User: The surface this nanobody covers is a largely helical face of gamma-soluble NSF attachment protein from the grass family, possibly a single domain of it.

Target: VPCVQAYLSAIIIYLYAHDFQQAQKCYNDCSEVQGFLSSDQNRCAMKLLSAYEEGDAEEIKRAAQSSAINHLDHVVIRLARKLPTGDLQAIKKDVGGDDGDSLDEDDLT

Starting nanobody: QVQLVESGGGLVQVGGSLRLSCVVSGSIPIINFIGWYRQAPGKRREMVADIDSGGSTDYAGSVKGRFTISRDNAKKTSYLQMNNVKPEDTGVYYCRLYSGGFYWGQGTQVTVSS

This is the structural model for those sequences.
Amino acid sequence: VPCVQAYLSAIIIYLYAHDFQQAQKCYNDCSEVQGFLSSDQNRCAMKLLSAYEEGDAEEIKRAAQSSAINHLDHVVIRLARKLPTGDLQAIKKDVGGDDGDSLDEDDLT
Amino acid sequence: QVQLVESGGGLVQVGGSLRLSCVVSGSIPIINFIGWYRQAPGKRREMVADIDSGGSTDYAGSVKGRFTISRDNAKKTSYLQMNNVKPEDTGVYYCRLYSGGFYWGQGTQVTVSS
């Protein structure tokens, strides 16, 4: 069973790479893994994804200071501190509705 | 499709109490988090509380100690108990969930009157 810290790290890496859709897919996959749903890493991941969906740059920064992140590899911690906030409106459009606006968003990118 | 239906909003006097409900229906995989957000007139929508599948909660500082979020997994329902309400609690309250994506309800109006 993968470590819950590894799942949070992967989500942070995807977010750093400006790939919200892959971060979301990774989170969905992690949610089926035993132990993740009750973890602090789950809440941290959810807070980050939510902040990106809402376009809330201040919440992104706050969530990136979560204690769950402090237990990750130092490289990932540094990435979390540098998470991009520049294209939040585009991210918001990608996940704001059901499947209609995104036209197979899981398949496009 | 997943649907979220909020209920329980209305007029409440300052210092009073109100209980909001959010029922999740439709074809749903695992319900991860259920949360409550609110939007006051002229303000951005803000988080009020959330609760994970195991019952662990988080609250905005402005409501901590006054509001309580809970969930009934068997009924796929979340409750927001609002106690000692204040005029600044006035707004539209939205239920939100994560289950394969983020979903929003249509909102329920809460108006706090003196």

What does that face offer a binder?

Advisor: It mixes polar Q24 and N28, hydrophobic Y27, M46 and L49, basic R43 and K47, and acidic E53 and E54. Numbering runs sequentially along each chain, with no antibody scheme. All the structures and binding effects here are computed, not measured. Each trial is compared with the parent, the best design so far.

User: The binder's G100, in CDR3, just grazes the target's N28. What does G100N do?

Advisor: It is predicted to be neutral, so the parent stays. The asparagine rests against N28, but this extra contact seems to add little.

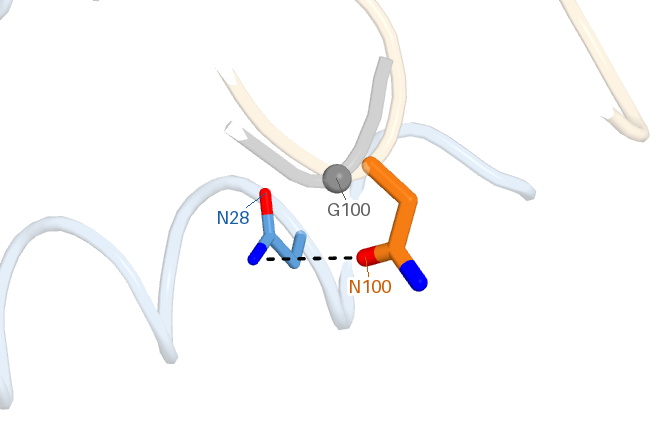
G100N beside the target's N28, with the old side chain gray, the new one orange and target residues blue. In every panel, a dashed line is a polar contact in that particular model; some don't hold up in repeat predictions, and the text doesn't count them.

User: And T57V? That CDR2 threonine only brushes the target's R43.

Advisor: Predicted affinity is about the same, and the edit is not kept. Valine has a similar shape and stays just as peripheral, suggesting that the hydroxyl does little here.

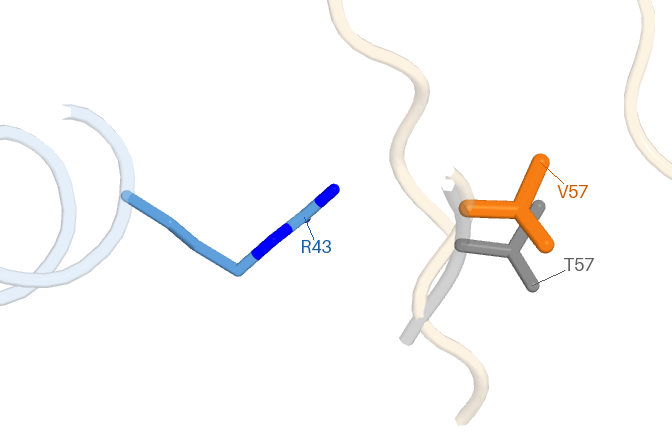
T57V near the target's R43.

User: D50 in CDR2 forms salt bridges with the target's R43 and K47, while F102 in CDR3 lies against L49, S50 and E53. What about D50L/F102I?

Advisor: The pair scores far below the parent, and no reliable binding arrangement emerges. Losing the charge pairing or the broad aromatic surface could each be costly, and this trial cannot separate them.

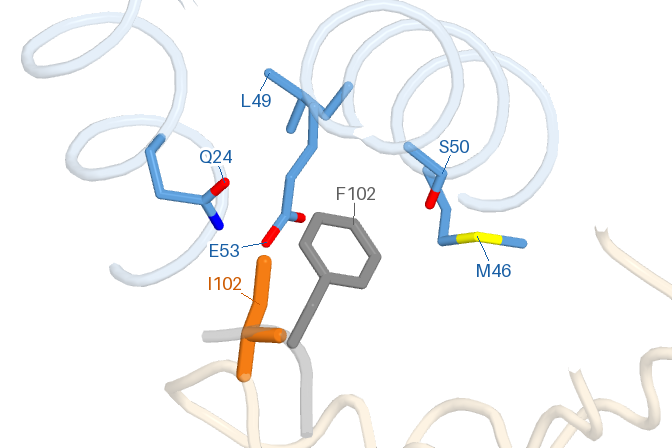
F102I with the target's Q24, M46, L49, S50 and E53.

User: F33 in CDR1 sits against the target's N42, R43 and M46. How does F33M fare?

Advisor: It is a poorer predicted binder, with an uncertain placement on the target. Methionine is hydrophobic too, so the loss suggests that the flat, rigid ring matters.

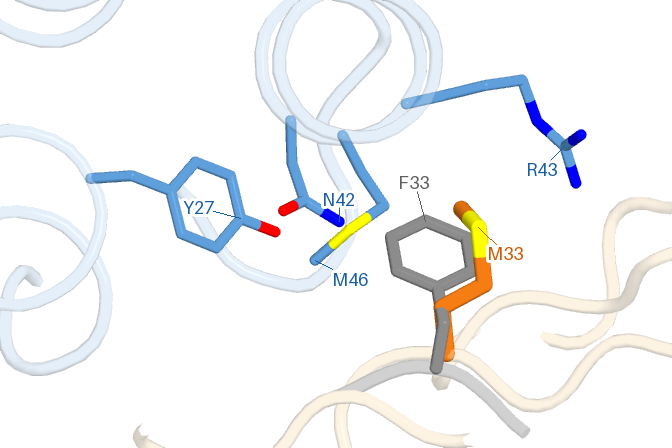
F33M with the target's Y27, N42, R43 and M46.

User: Its neighbor N32 hydrogen-bonds to the target's Y27, S31 and N42 and touches L37. What happens with N32W?

Advisor: Predicted affinity falls sharply. The variant cannot be placed with confidence, but tryptophan is plausibly too bulky for this spot and cannot reproduce the amide's hydrogen bonds.

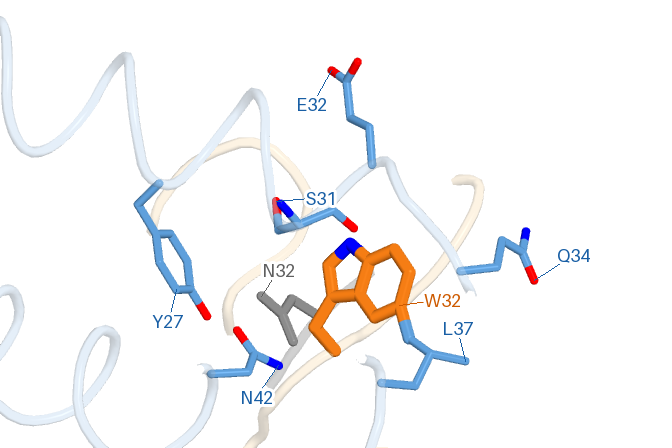
N32W with the target's Y27, S31, E32, Q34, L37 and N42.

User: S56 in CDR2 hydrogen-bonds through its backbone to the target's R43. R96 in CDR3 hydrogen-bonds to S50 and pairs with E53 and E54. What of S56N/R96I?

Advisor: It is predicted to be very damaging, leaving no dependable model of the complex. Isoleucine removes the charge pairing, but the edit at 56 may also contribute.

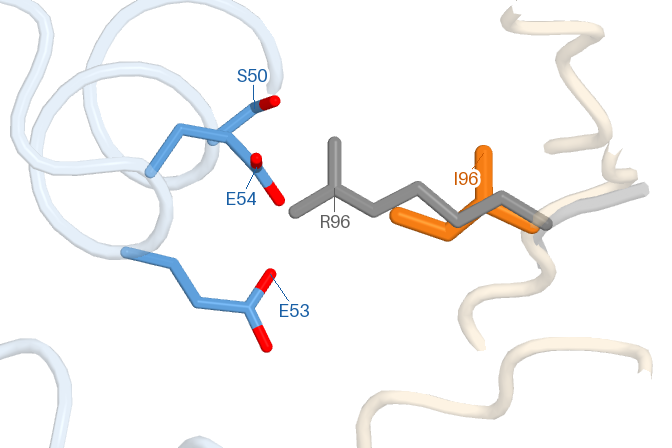
R96I, laid onto the parent's pose, with the target's S50, E53 and E54.

User: D58N/R96G changes that arginine again, along with a CDR2 aspartate that pairs with the target's K47. How does it compare?

Advisor: It scores far below the parent and has no convincing docked position. Both sites lose their charge, and glycine may loosen CDR3, so the cause is ambiguous.

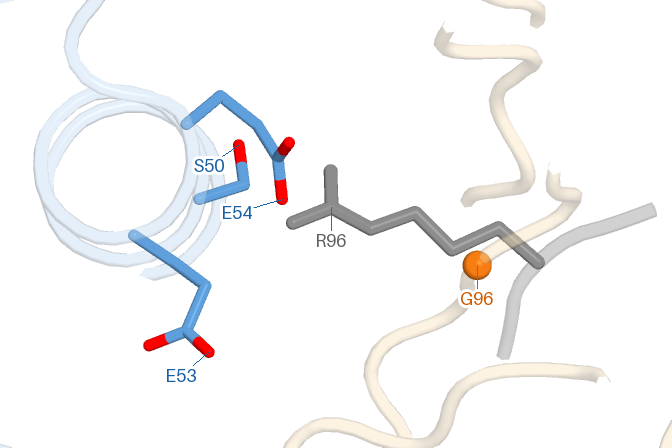
R96G with the target's S50, E53 and E54.

User: What about D58W/Y98H? Besides the aspartate facing the target's K47, it replaces a CDR3 tyrosine that hydrogen-bonds to Q24 and N28 and leans on Y27.

Advisor: Predicted affinity falls, and the binding geometry is unclear. Tryptophan cannot form the salt bridge and histidine has less reach than tyrosine, and either could account for the drop.

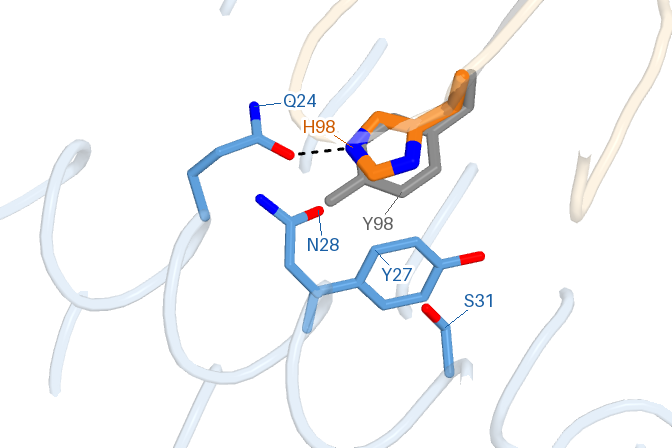
Y98H with the target's Q24, Y27, N28 and S31.

User: D52 in CDR2 makes only glancing contact with the target's L37 and R43. What does D52Y do?

Advisor: It is predicted to be beneficial and becomes the parent. The tyrosine packs against R43 and M46, and the nanobody shifts. The binder's N32 loses L37 and N42, and its F33 loses N42. In exchange, N32 settles against Y27, Y98 against N28, and the G100 backbone hydrogen-bonds to N28. A ring probably suits the methionine and the arginine's long side chain, although the shift may supply part of the gain.

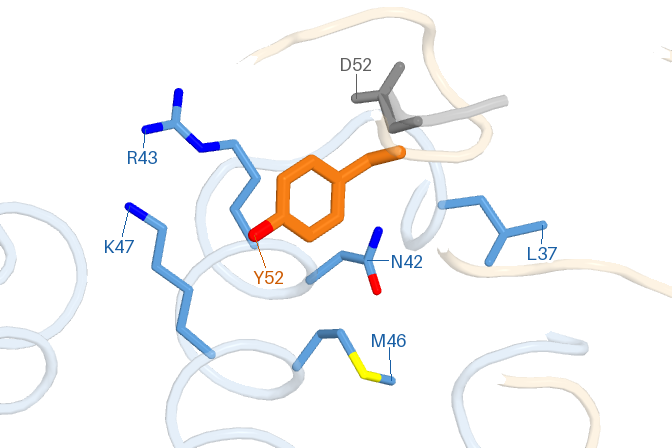
D52Y with the target's L37, N42, R43, M46 and K47.

User: In this parent, R96 hydrogen-bonds to the target's S50 and pairs with E53, and G100 has that backbone bond to N28. What about R96L/G100Y?

Advisor: The pair scores above the parent and is carried forward with Y52. L96 lies against E53, and Y100 against N28. Elsewhere, the binder's F33 gains contact with S50, its D50 regains the salt bridge to K47, and Y98 hydrogen-bonds to the Q24 backbone. Better overall seating may outweigh the lost polar contacts, though neither edit can be credited alone. Arginine at 96 is evidently dispensable in this setting, whatever the earlier pairs suggested.

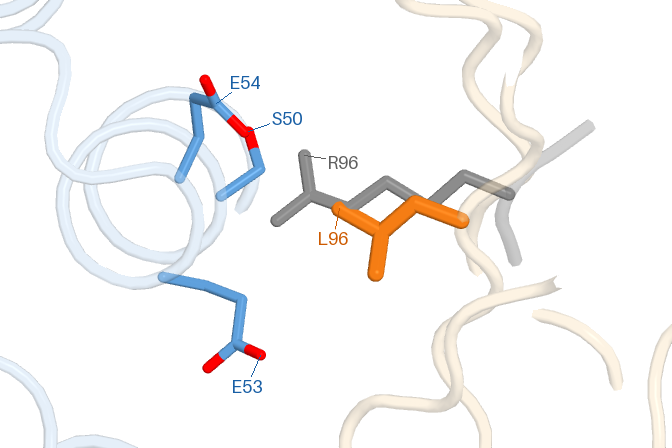
R96L with the target's S50, E53 and E54.

User: F33 now touches the target's M46 and S50, and F102 spans F20, Q24, M46, L49, S50 and E53. How does F33M/F102K do?

Advisor: It is predicted to be strongly deleterious, with no trustworthy pose. F33M was already unfavorable alone on the starting design, and lysine probably adds a penalty by bringing charge into a largely hydrophobic patch.

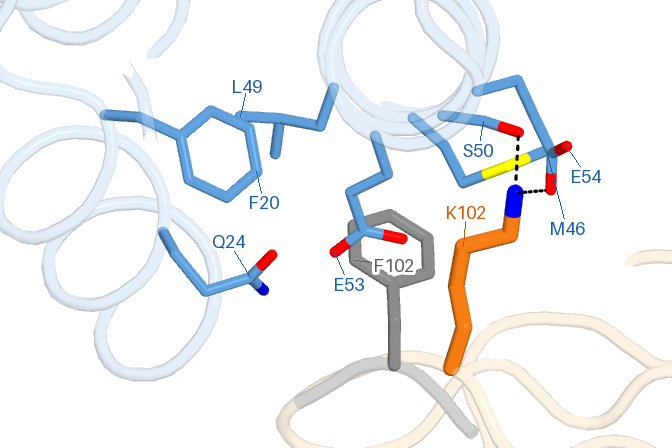
F102K with the target's F20, Q24, M46, L49, S50, E53 and E54.

User: Y52 rests on the target's R43 and M46, and Y100 on N28. What comes of Y52S/Y100G?

Advisor: It is a much poorer predicted binder, and its placement is unresolved. Removing both rings likely strips away useful packing, in unknown shares.

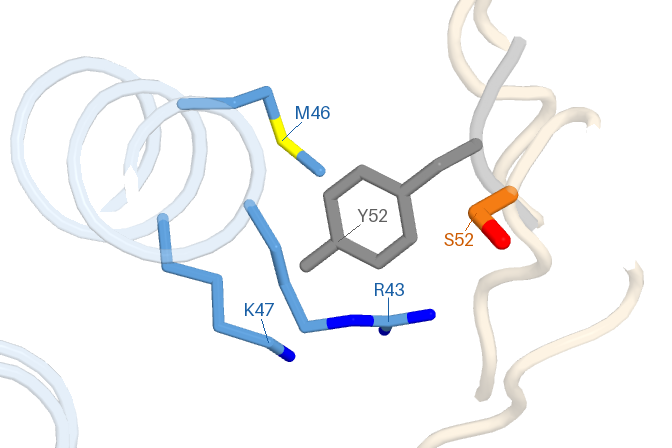
Y52S with the target's R43, M46 and K47.

User: And I30L/Y52S? It replaces the same tyrosine, plus a CDR1 isoleucine that scarcely reaches the target's L37.

Advisor: Predicted affinity falls steeply, again without a credible pose. I30L is conservative and peripheral, so suspicion rests on the shared Y52S. That fits the gain from D52Y, although serine is not tried alone.

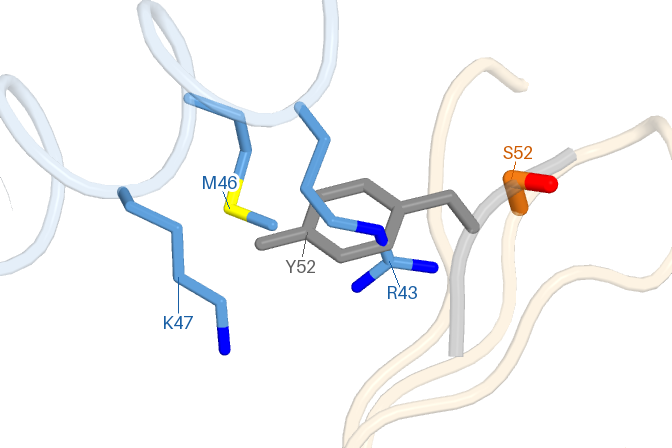
Y52S, from the I30L/Y52S variant, with the target's R43, M46 and K47.

User: Y98 packs against the target's Q24, Y27, N28 and M46, hydrogen-bonding to N28 and the Q24 backbone. What does Y98T do?

Advisor: This single edit scores far below the parent, and the complex becomes uncertain. Threonine keeps a hydroxyl but is probably too short to reach those partners or fill the ring's space.

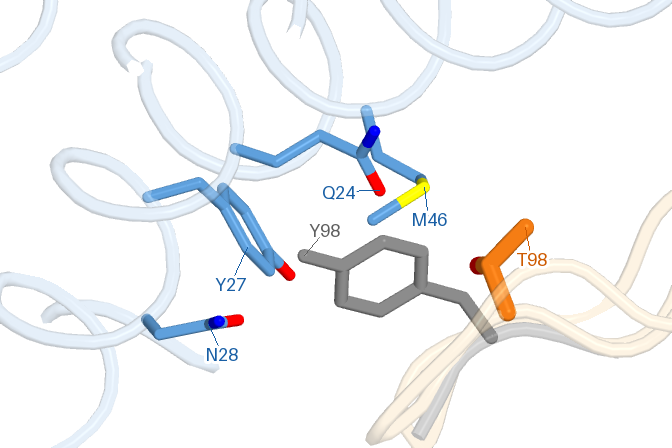
Y98T, laid onto the parent's pose, with the target's Q24, Y27, N28 and M46.

User: N32 lies against the target's Y27, and L96 against E53. What about N32R/L96F?

Advisor: It is predicted to be highly damaging. R32 hydrogen-bonds to the target's S31 and forms a salt bridge with E32, while F96 only skims S50. The binder's Y52 gains N42, but F33 loses S50 and F102 loses F20. The larger side chains may unseat the central packing, though these contacts do not fully explain so large a drop. A new salt bridge is no guarantee of improvement.

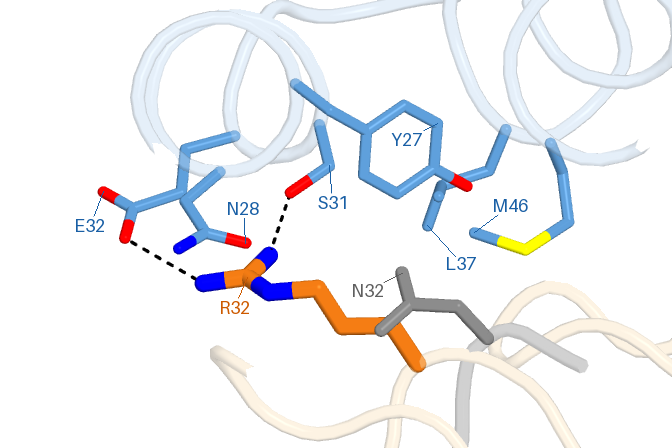
N32R with the target's Y27, N28, S31, E32, L37 and M46.

User: Y98F/F102Y takes the hydroxyl from the ring that bonds to the target's Q24 and N28, and adds one to the ring lying on F20, M46 and L49. What is the result?

Advisor: Predicted affinity falls a long way, and no reliable pose remains. F98 cannot make the hydroxyl's hydrogen bonds, and Y102 may force a polar group into a snug hydrophobic site. Either or both could be responsible.

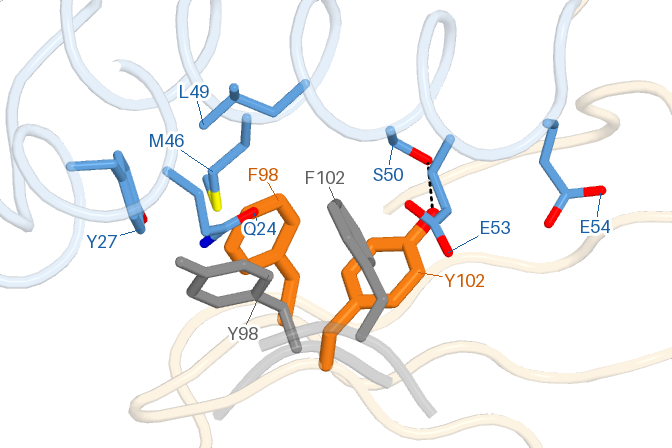
Y98F/F102Y with the target's Q24, Y27, M46, L49, S50, E53 and E54.

User: Which design is best overall, and what does this target want?

Advisor: The best carries D52Y/R96L/G100Y. It is a far better predicted binder than the start, though its modelled interface is only moderately confident.

Final nanobody: QVQLVESGGGLVQVGGSLRLSCVVSGSIPIINFIGWYRQAPGKRREMVADIYSGGSTDYAGSVKGRFTISRDNAKKTSYLQMNNVKPEDTGVYYCLLYSYGFYWGQGTQVTVSS

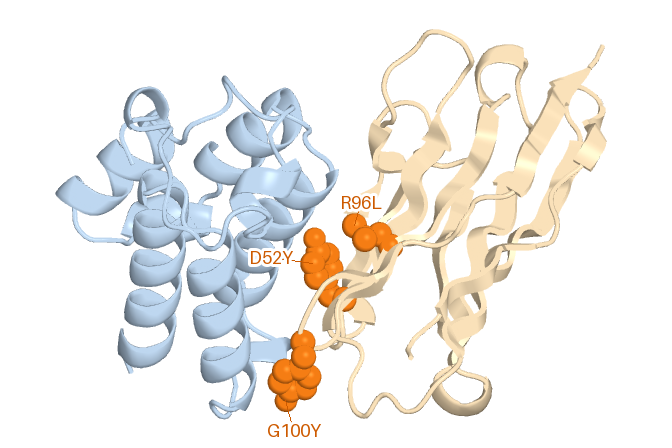
The final complex, with the target pale blue, the binder pale orange and the side chains that differ from the start as orange spheres.

The predictions favor aromatic side chains around the target's M46. The binder's F33 covers M46 and S50, Y52 covers R43 and M46, and Y98 combines packing with hydrogen bonds to Q24 and N28. Single edits support each of these. F102, reaching across F20, L49 and their neighbors, also looks important, though it is only changed in pairs. L96 against E53 and Y100 against N28 are favored as a combination.

Around this core, the favored design keeps the binder's D50 and D58 paired with the target's K47, and a compact N32 against Y27. The framework joins in too: Y37, R45 and W104 meet the acidic E53/E54 patch, and R44 hydrogen-bonds to the G55 backbone.

The predictions argue against replacing the rings at 33, 52 and 98 with smaller or flexible side chains, and against bulk at 32. More tentatively, they discourage adding polarity at 102 or removing the acids that face the target's K47.